# Mutating a minibinder against an archaeal nucleotidyl transferase domain protein

The target is an archaeal polymerase nucleotidyl transferase domain-containing protein.

Target sequence: MEVIKQRERKRIEIIKAARKWVTDLNFRVSAILIGSYARGDFNLWSDVDILLISDTFKGNPLDRLKTLDPPAGFQIIPISMEEFKILLRRKDILAEEALRHGVILRDDLQIGTTS

Starting binder sequence: MDPVERHYAAVKAAEGNPARLRRLFRIVAQNRRLFRLLLVRIALDADTPEGEEIYRLATRGYRRMEREREERGQ

Structure prediction before any mutation:
Amino acid sequence: MEVIKQRERKRIEIIKAARKWVTDLNFRVSAILIGSYARGDFNLWSDVDILLISDTFKGNPLDRLKTLDPPAGFQIIPISMEEFKILLRRKDILAEEALRHGVILRDDLQIGTTS
Amino acid sequence: MDPVERHYAAVKAAEGNPARLRRLFRIVAQNRRLFRLLLVRIALDADTPEGEEIYRLATRGYRRMEREREERGQ
């Protein structure tokens, strides 16, 4: 019971930190928490995986990452909206994870409202 | 050249060689972030039978990496 409560507090704190960081981004972007923290099966060594989707992303993923300064332990996957649509159509493992377990942190592109 | 594009070039050079592709993906699996970005890169261009085969092998290797990390508590 104590371990379960500690895990929930950790997950809540990670989501808060991730939401704060993405909210402070100064461009139009949607952000979805994915991976073990989104699923709830994380451990002490787990990365915080964040899918960033923005029409402002150009070039390759490393160029996009160079303009970002995430906290330690954050793993950013920066893709364009067009790229995300391709992954959705292919039912790619990343897009499927975002749909099934994703926690929406910020949604300027309104990805989560097209239900 | 960035590491994702460098590894993608190696993947394309191994096109048609499943054993070599599997070895490449085992090596890439040592770096989870790199593999996740590489998988996206492969998925975006998987529009030929050869590209689909690469994507299938990469997805299989990625899922295996994720299972192994979960078993180790990572």

All structures and binding effects described here are computed predictions, not measurements.

## 1. What does Arg63→Ser do?

Predicted affinity stays about the same. In the binder's fourth helix, Arg63 rests against the target's Ile93, which the much shorter serine only grazes. That contact seems to contribute little, and the starting sequence remains the working design, the one on which the next mutant is built.

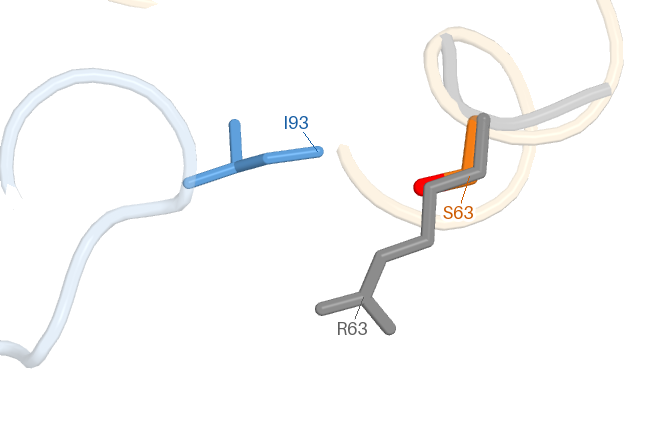
Arg63→Ser, with the old side chain in gray, the new one in orange and the target's Ile93 in blue. In every panel, a dashed line is a polar contact in that particular model; only those that persist from model to model count as bonds in the text.

## 2. Does Glu52→Asp make a difference?

This mutation in helix 4 leaves predicted affinity essentially unchanged. The binder's Glu52 forms a salt bridge with the target's Arg90, and aspartate, one carbon shorter but equally charged, still makes it. The working design keeps glutamate.

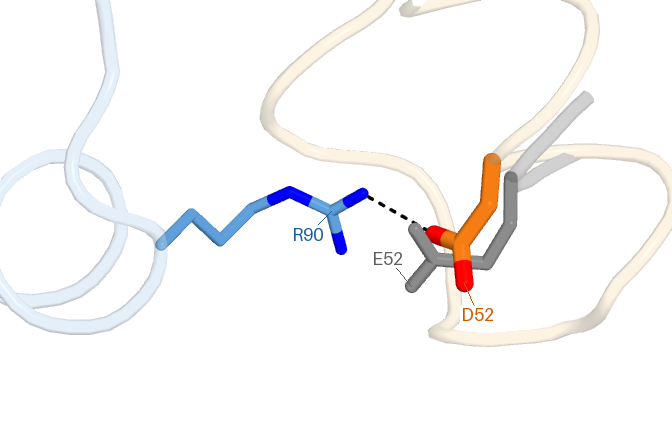
Glu52→Asp beside the target's Arg90.

## 3. How does Asp2→Phe fare?

The mutant is level with the working design in predicted affinity. Asp2, in the binder's opening loop, hydrogen-bonds to the target's Asn60, whereas phenylalanine lies against the target's Leu62 and Lys66. Exchanging a polar contact for nonpolar packing looks like an even trade here, and Asp2 stays.

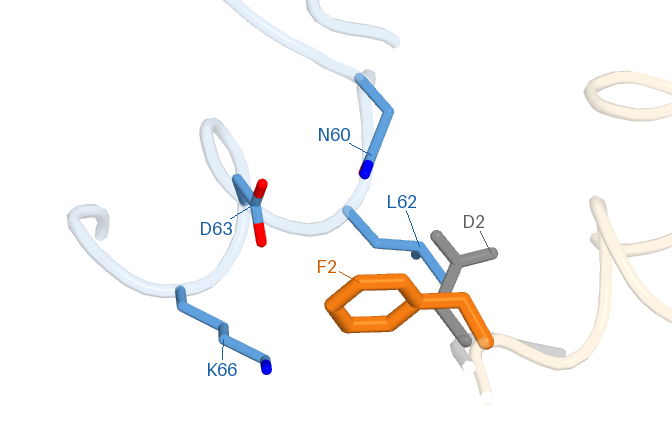
Asp2→Phe with the target's Asn60, Leu62, Asp63 and Lys66.

## 4. What happens with Arg36→Gln?

Predicted affinity is higher. From the binder's third helix, Arg36 forms salt bridges with the target's Asp49 and Glu97 and leans on its Ile77 and Leu94. Glutamine makes a hydrogen bond to Asp49 and stays against Ile77, while the binder's Leu39 and Thr59 gain contact with the target's Ile93.

Giving up salt bridges might sound costly, but burying charged groups means stripping away their water, and arginine needs room. A smaller polar side chain may let the binder settle more comfortably. Gln36 joins the working design.

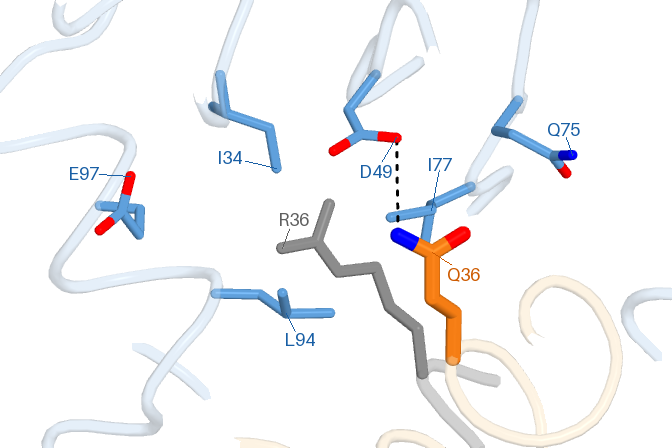
Arg36→Gln among the target's Asp49, Ile77, Leu94 and Glu97.

## 5. What is the effect of Leu39→Val?

There is no appreciable change in predicted affinity. Leu39, on binder helix 3, touches the target's Ile93, while the shorter valine finds no lasting partner. Also gone are the hydrogen bonds from binder Gln36 to target Asp49 and from binder Tyr55 to the backbone of target Ile93.

However, the binder's Glu66 is no longer close to the like-charged Asp49, and that relief may offset the losses. The working design retains leucine.

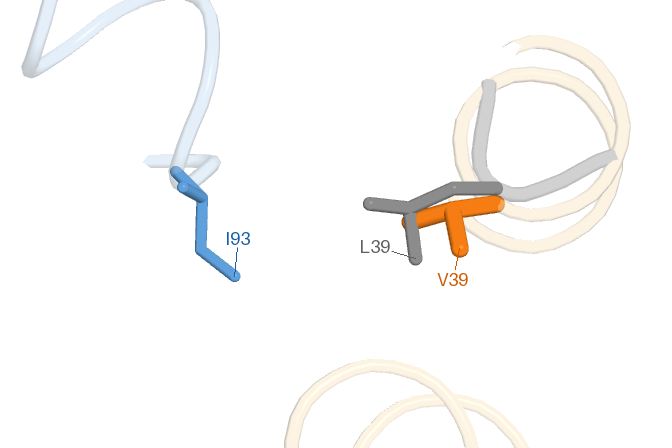
Leu39→Val next to the target's Ile93.

## 6. Where does Arg33→His lead?

It leads to higher predicted affinity. In the working design, Arg33 on helix 3 hydrogen-bonds to the target's Gln75. Histidine nestles against the target's Leu65 and Gln75, bonds to Gln75 through its own backbone, and makes a hydrogen bond to the backbone of the target's Ile76.

A compact ring that can both pack and hydrogen-bond plausibly fits this spot better than a long arginine. The gain comes even though binder Val4 and Leu37 lose their packing against target Leu62, as does binder Arg32 against target Asp47. His33 is carried forward.

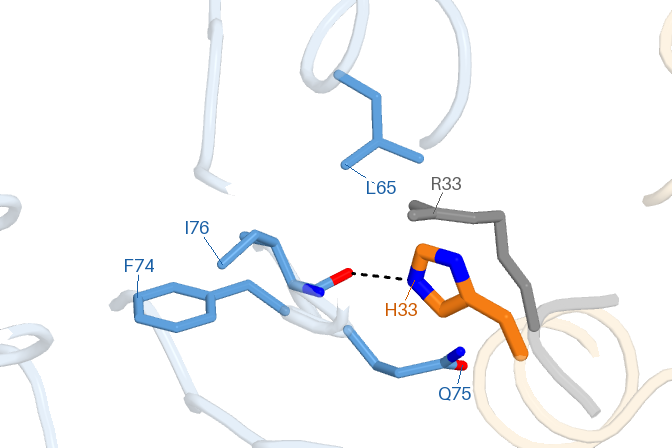
Arg33→His with the target's Leu65, Phe74, Gln75 and Ile76.

## 7. How does the binder respond to Arg32→Ala?

Its predicted affinity is lower. Arg32, on binder helix 3, forms salt bridges with the target's Asp47 and Asp49, and alanine has neither the charge nor the reach to engage them. The binder also loses Gln36's hydrogen bond to Asp49 and Tyr62's contact with the target's Leu94.

The likely lesson is that this acidic patch needs a positive partner. Arg32 remains in the working design.

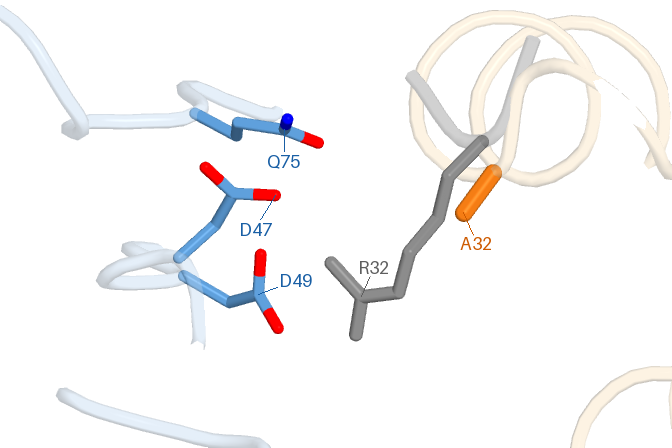
Arg32→Ala facing the target's Asp47, Asp49 and Gln75.

## 8. What comes of His33→Phe?

This mutant has lower predicted affinity. Phenylalanine sits against the target's Leu65, Gln75 and Ile76, but the hydrogen bonds seen with histidine are absent. Further along helix 3, the binder's Gln36 loses its bond to target Asp49, and its Leu37 and Val40 come away from target Pro61 and Leu87, respectively.

Those losses suggest that the larger, wholly nonpolar ring disturbs how the helix lies. The working design keeps histidine.

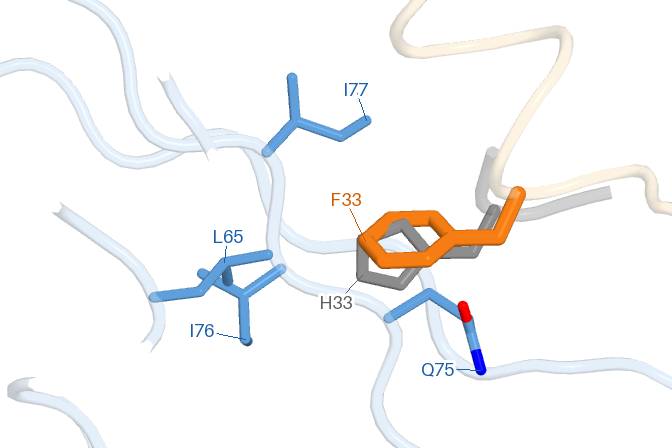
His33→Phe beside the target's Leu65, Gln75, Ile76 and Ile77.

## 9. What does Gln36→Glu do?

Predicted affinity comes out lower. Glutamate has nearly the shape of glutamine and still packs, touching the target's Ile77 and Leu94. But where the amide hydrogen-bonds to the target's Asp49, the carboxylate puts one negative charge beside another, so repulsion is the probable cause.

Contacts from binder Leu37 to target Pro61 and from binder Tyr62 to target Leu94 also disappear. The mutation is set aside.

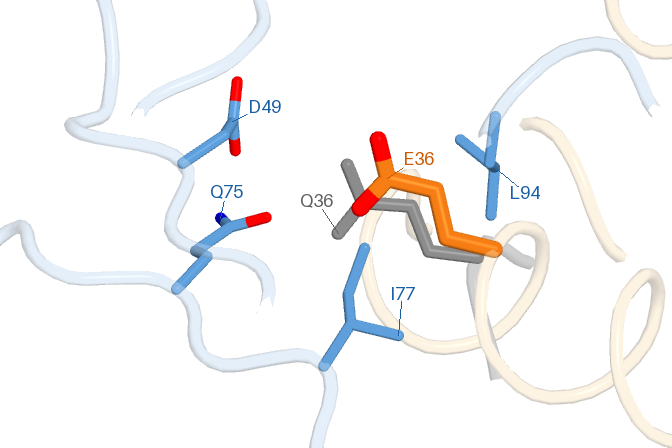
Gln36→Glu with the target's Asp49, Gln75, Ile77 and Leu94.

## 10. And what about Gln36→Lys?

Lysine roughly matches glutamine in predicted affinity. It forms a salt bridge with the target's Asp49, hydrogen-bonds to its Gln75 and lies along its Ile77 and Leu94. Meanwhile, binder Asp2 switches its hydrogen bond from target Asn60 to the backbone of target Leu62, and binder Val4 meets target Pro61.

A positive charge is evidently tolerated at position 36, hinting that arginine's drawback is its bulkier tip. The added contacts bring no clear benefit, so Gln36 stays.

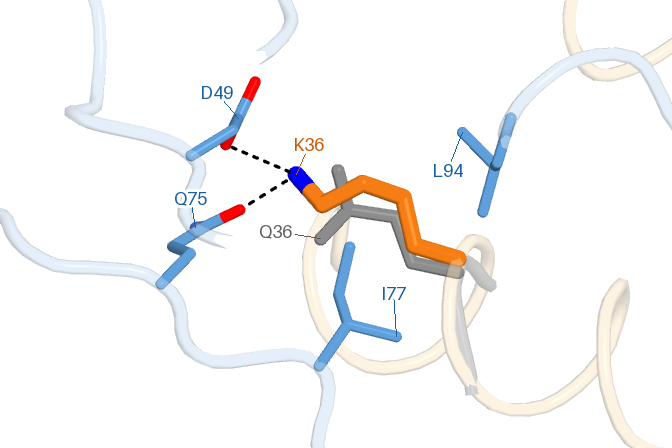
Gln36→Lys among the target's Asp49, Gln75, Ile77 and Leu94.

## 11. How does Glu52→Asp fare in the current working design?

Once again, predicted affinity barely moves. This time the aspartate loses the salt bridge to the target's Arg90 and holds no other contact. Since the outcome is the same with or without that bridge, it appears dispensable. The mutation is not adopted.

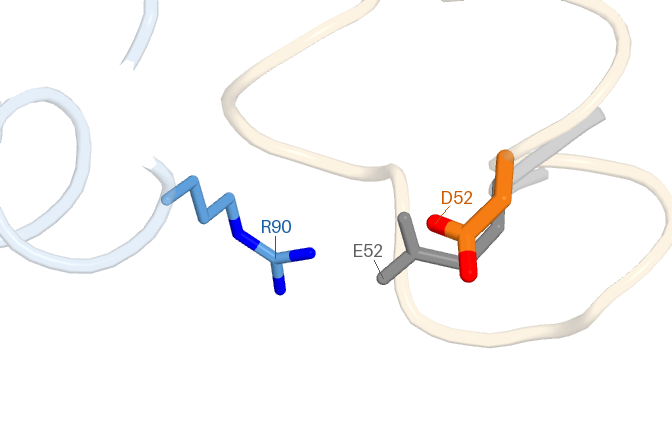
Glu52→Asp near the target's Arg90.

## 12. Does Gly73→Thr change anything?

Predicted affinity holds steady. At the end of binder helix 4, Gly73 only brushes the target's Asn43. Threonine hydrogen-bonds to that residue and packs against both it and the target's Trp45. Helix ends often fray, which may be why new contacts here count for so little. The working design keeps glycine.

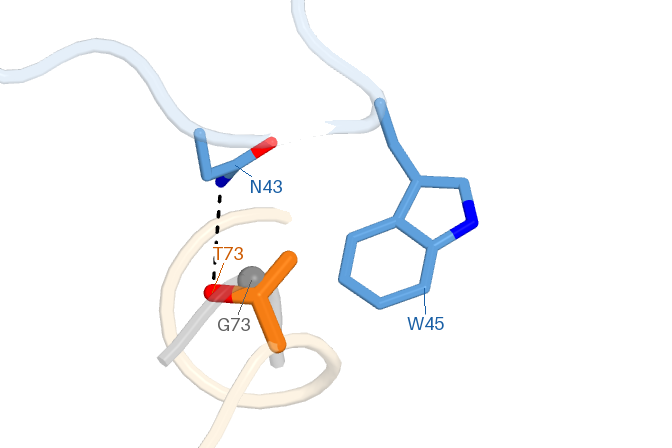
Gly73→Thr with the target's Asn43 and Trp45.

## 13. What happens with Tyr55→Gln?

The result is higher predicted affinity. Tyr55, on binder helix 4, rests on the target's Asp92 and hydrogen-bonds to it, while glutamine bonds to the backbone of the target's Arg90. On helix 3, the binder's Gln36, Val40 and Ala43 gain packing against the target's Leu94, Ile79 and Leu87, respectively.

In exchange, target Arg90 loses its salt bridge with binder Glu52 and its bond to the backbone of binder Ala46, and binder Asp2 leaves target Leu62. Removing the bulky ring may let helix 3 sit more snugly on the target's hydrophobic surface. Gln55 enters the working design.

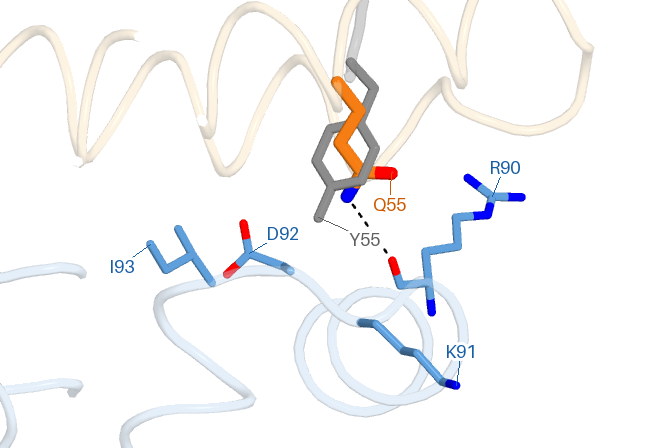
Tyr55→Gln alongside the target's Arg90, Lys91, Asp92 and Ile93.

## 14. What is the effect of Gln36→Tyr?

Predicted affinity is far lower. Tyrosine keeps contact with the target's Ile77 and Leu94 and reaches its Ile34, but the hydrogen bond to its Asp49 is gone and the whole binder shifts. Binder Arg32 loses its salt bridge with target Asp47, and binder His33 parts from target Leu65.

Near the binder's N-terminus, Asp2 and Val4 now touch target Leu62, and Glu5 replaces Asp2 against target Asn60. The ring seems too large for this site, displacing neighbors that matter more than these new contacts. Glutamine stays.

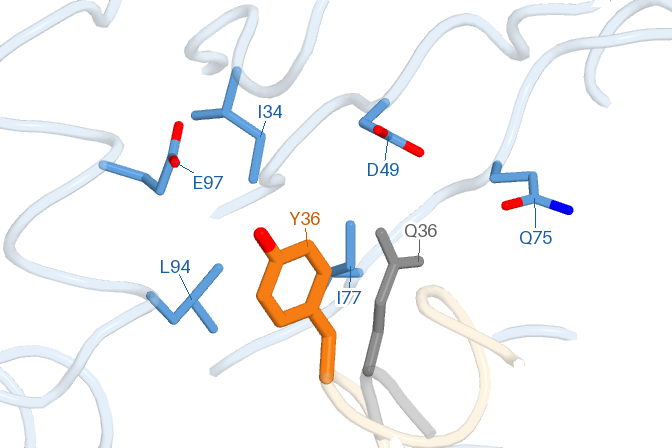
Gln36→Tyr among the target's Ile34, Asp49, Ile77 and Leu94.

## 15. Does Arg72→Met make a difference?

The mutant's predicted affinity is about the same. Arg72, late in binder helix 4, makes only glancing contact with the target's Trp45, and methionine makes none that persists. With so little at stake on either side, a neutral result makes sense. The working design is unchanged.

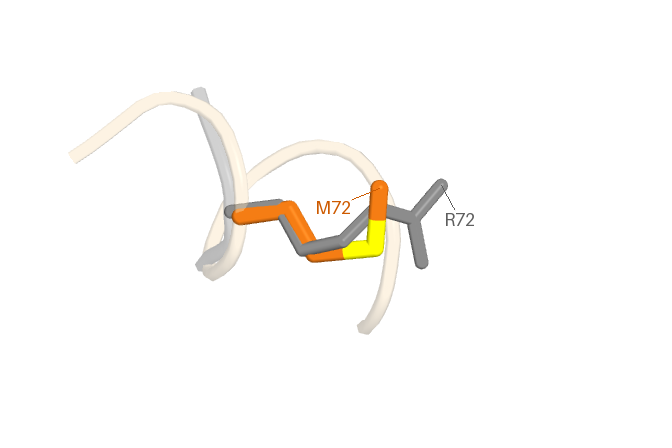
Arg72→Met, with no target residue close enough to be drawn.

## 16. What comes of Gln74→Tyr?

Little happens to predicted affinity. The binder's last residue, Gln74, lies just beyond helix 4 and skims the target's Asn43, while tyrosine leans on the target's Trp45. Aromatic rings often pair favorably, but pinning down a mobile chain end may cost as much as the contact returns. Gln74 is kept.

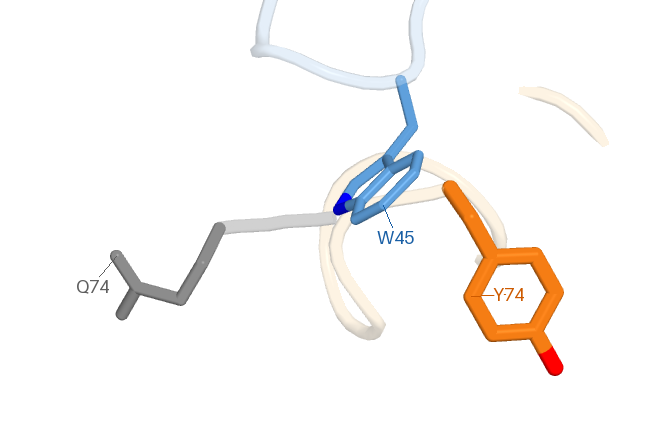
Gln74→Tyr near the target's Trp45, with the old binder laid onto the new pose.

## 17. How does the binder respond to Asp47→Pro?

Predicted affinity is comparable to the working design's. The binder's Asp47, in the loop between helices 3 and 4, hardly reaches the target's Arg90, whereas proline packs against it. A backbone hydrogen bond to Arg90 passes from binder Leu44 to binder Asp45.

Binder Val4 also gains contact with target Leu62, while binder Asp2 and Val40 lose their packing against target Asn60 and Ile79. The changes appear to cancel, and proline is not carried forward.

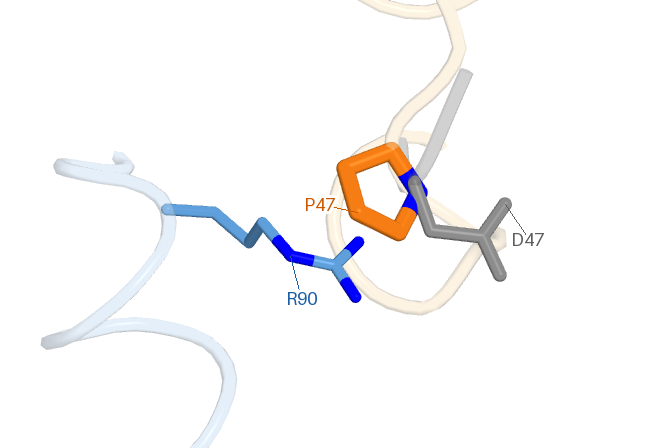
The binder's Asp47→Pro beside the target's Arg90.

## 18. Where does His33→Glu lead?

It leaves predicted affinity about where it is. Histidine packs against the target's Leu65 and Gln75 and bonds to the backbone of its Ile76, while glutamate only grazes the first two. Binder Arg32 now leans on Gln75, binder Leu37 exchanges target Ile77 for Leu62, and binder Glu66 approaches the like-charged target Asp49.

The contacts do not readily explain why this costs nothing. Histidine's particular bonds may matter less than having a modestly sized polar residue here. His33 stays.

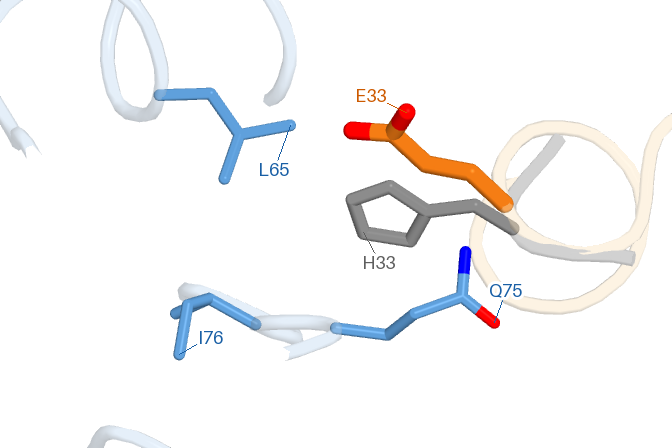
His33→Glu with the target's Leu65, Gln75 and Ile76.

## The final design

The best design overall carries Arg33→His, Arg36→Gln and Tyr55→Gln. Its predicted affinity is far higher than the starting binder's, and its interface is modelled with confidence.

Final binder sequence: MDPVERHYAAVKAAEGNPARLRRLFRIVAQNRHLFQLLLVRIALDADTPEGEEIQRLATRGYRRMEREREERGQ

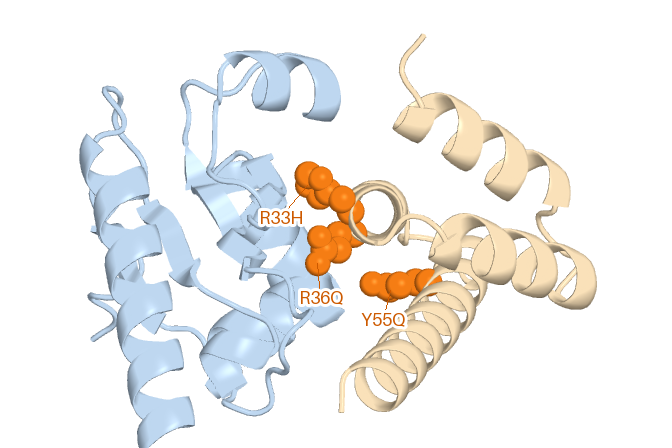
The whole final complex, with the target in pale blue, the binder in pale orange and the side chains that differ from the start as orange spheres.

## What this target wants from a binder

The predictions favor an interface carried by binder helix 3, with a polar stretch followed by a hydrophobic one. At binder position 32, they favor arginine to pair with the target's Asp47 and Asp49. Position 33 does best with a medium-sized polar residue: histidine outperforms arginine and phenylalanine, and glutamate does about as well as histidine. Position 36 suits a slender hydrogen-bond donor, glutamine or lysine, that can reach target Asp49 while lying against target Ile77 and Leu94.

In the modelled complex, the binder's Leu37, Val40, Ala43 and Leu44 cover a nonpolar surface that includes the target's Pro61, Ile77, Ile79, Ile86 and Leu87, although no mutant tests those binder positions. Helix 4 adds Thr59, Tyr62 and Arg63 around target Ile93. At binder position 55, the predictions prefer glutamine, bonded to the backbone of target Arg90, over tyrosine.

Extra contacts at the binder's chain ends bring no clear predicted gain. The choices to avoid are in the polar stretch of helix 3: cutting Arg32 back to alanine, placing arginine or a large aromatic ring at 33 or 36, and setting a negative charge at 36 beside the target's Asp49.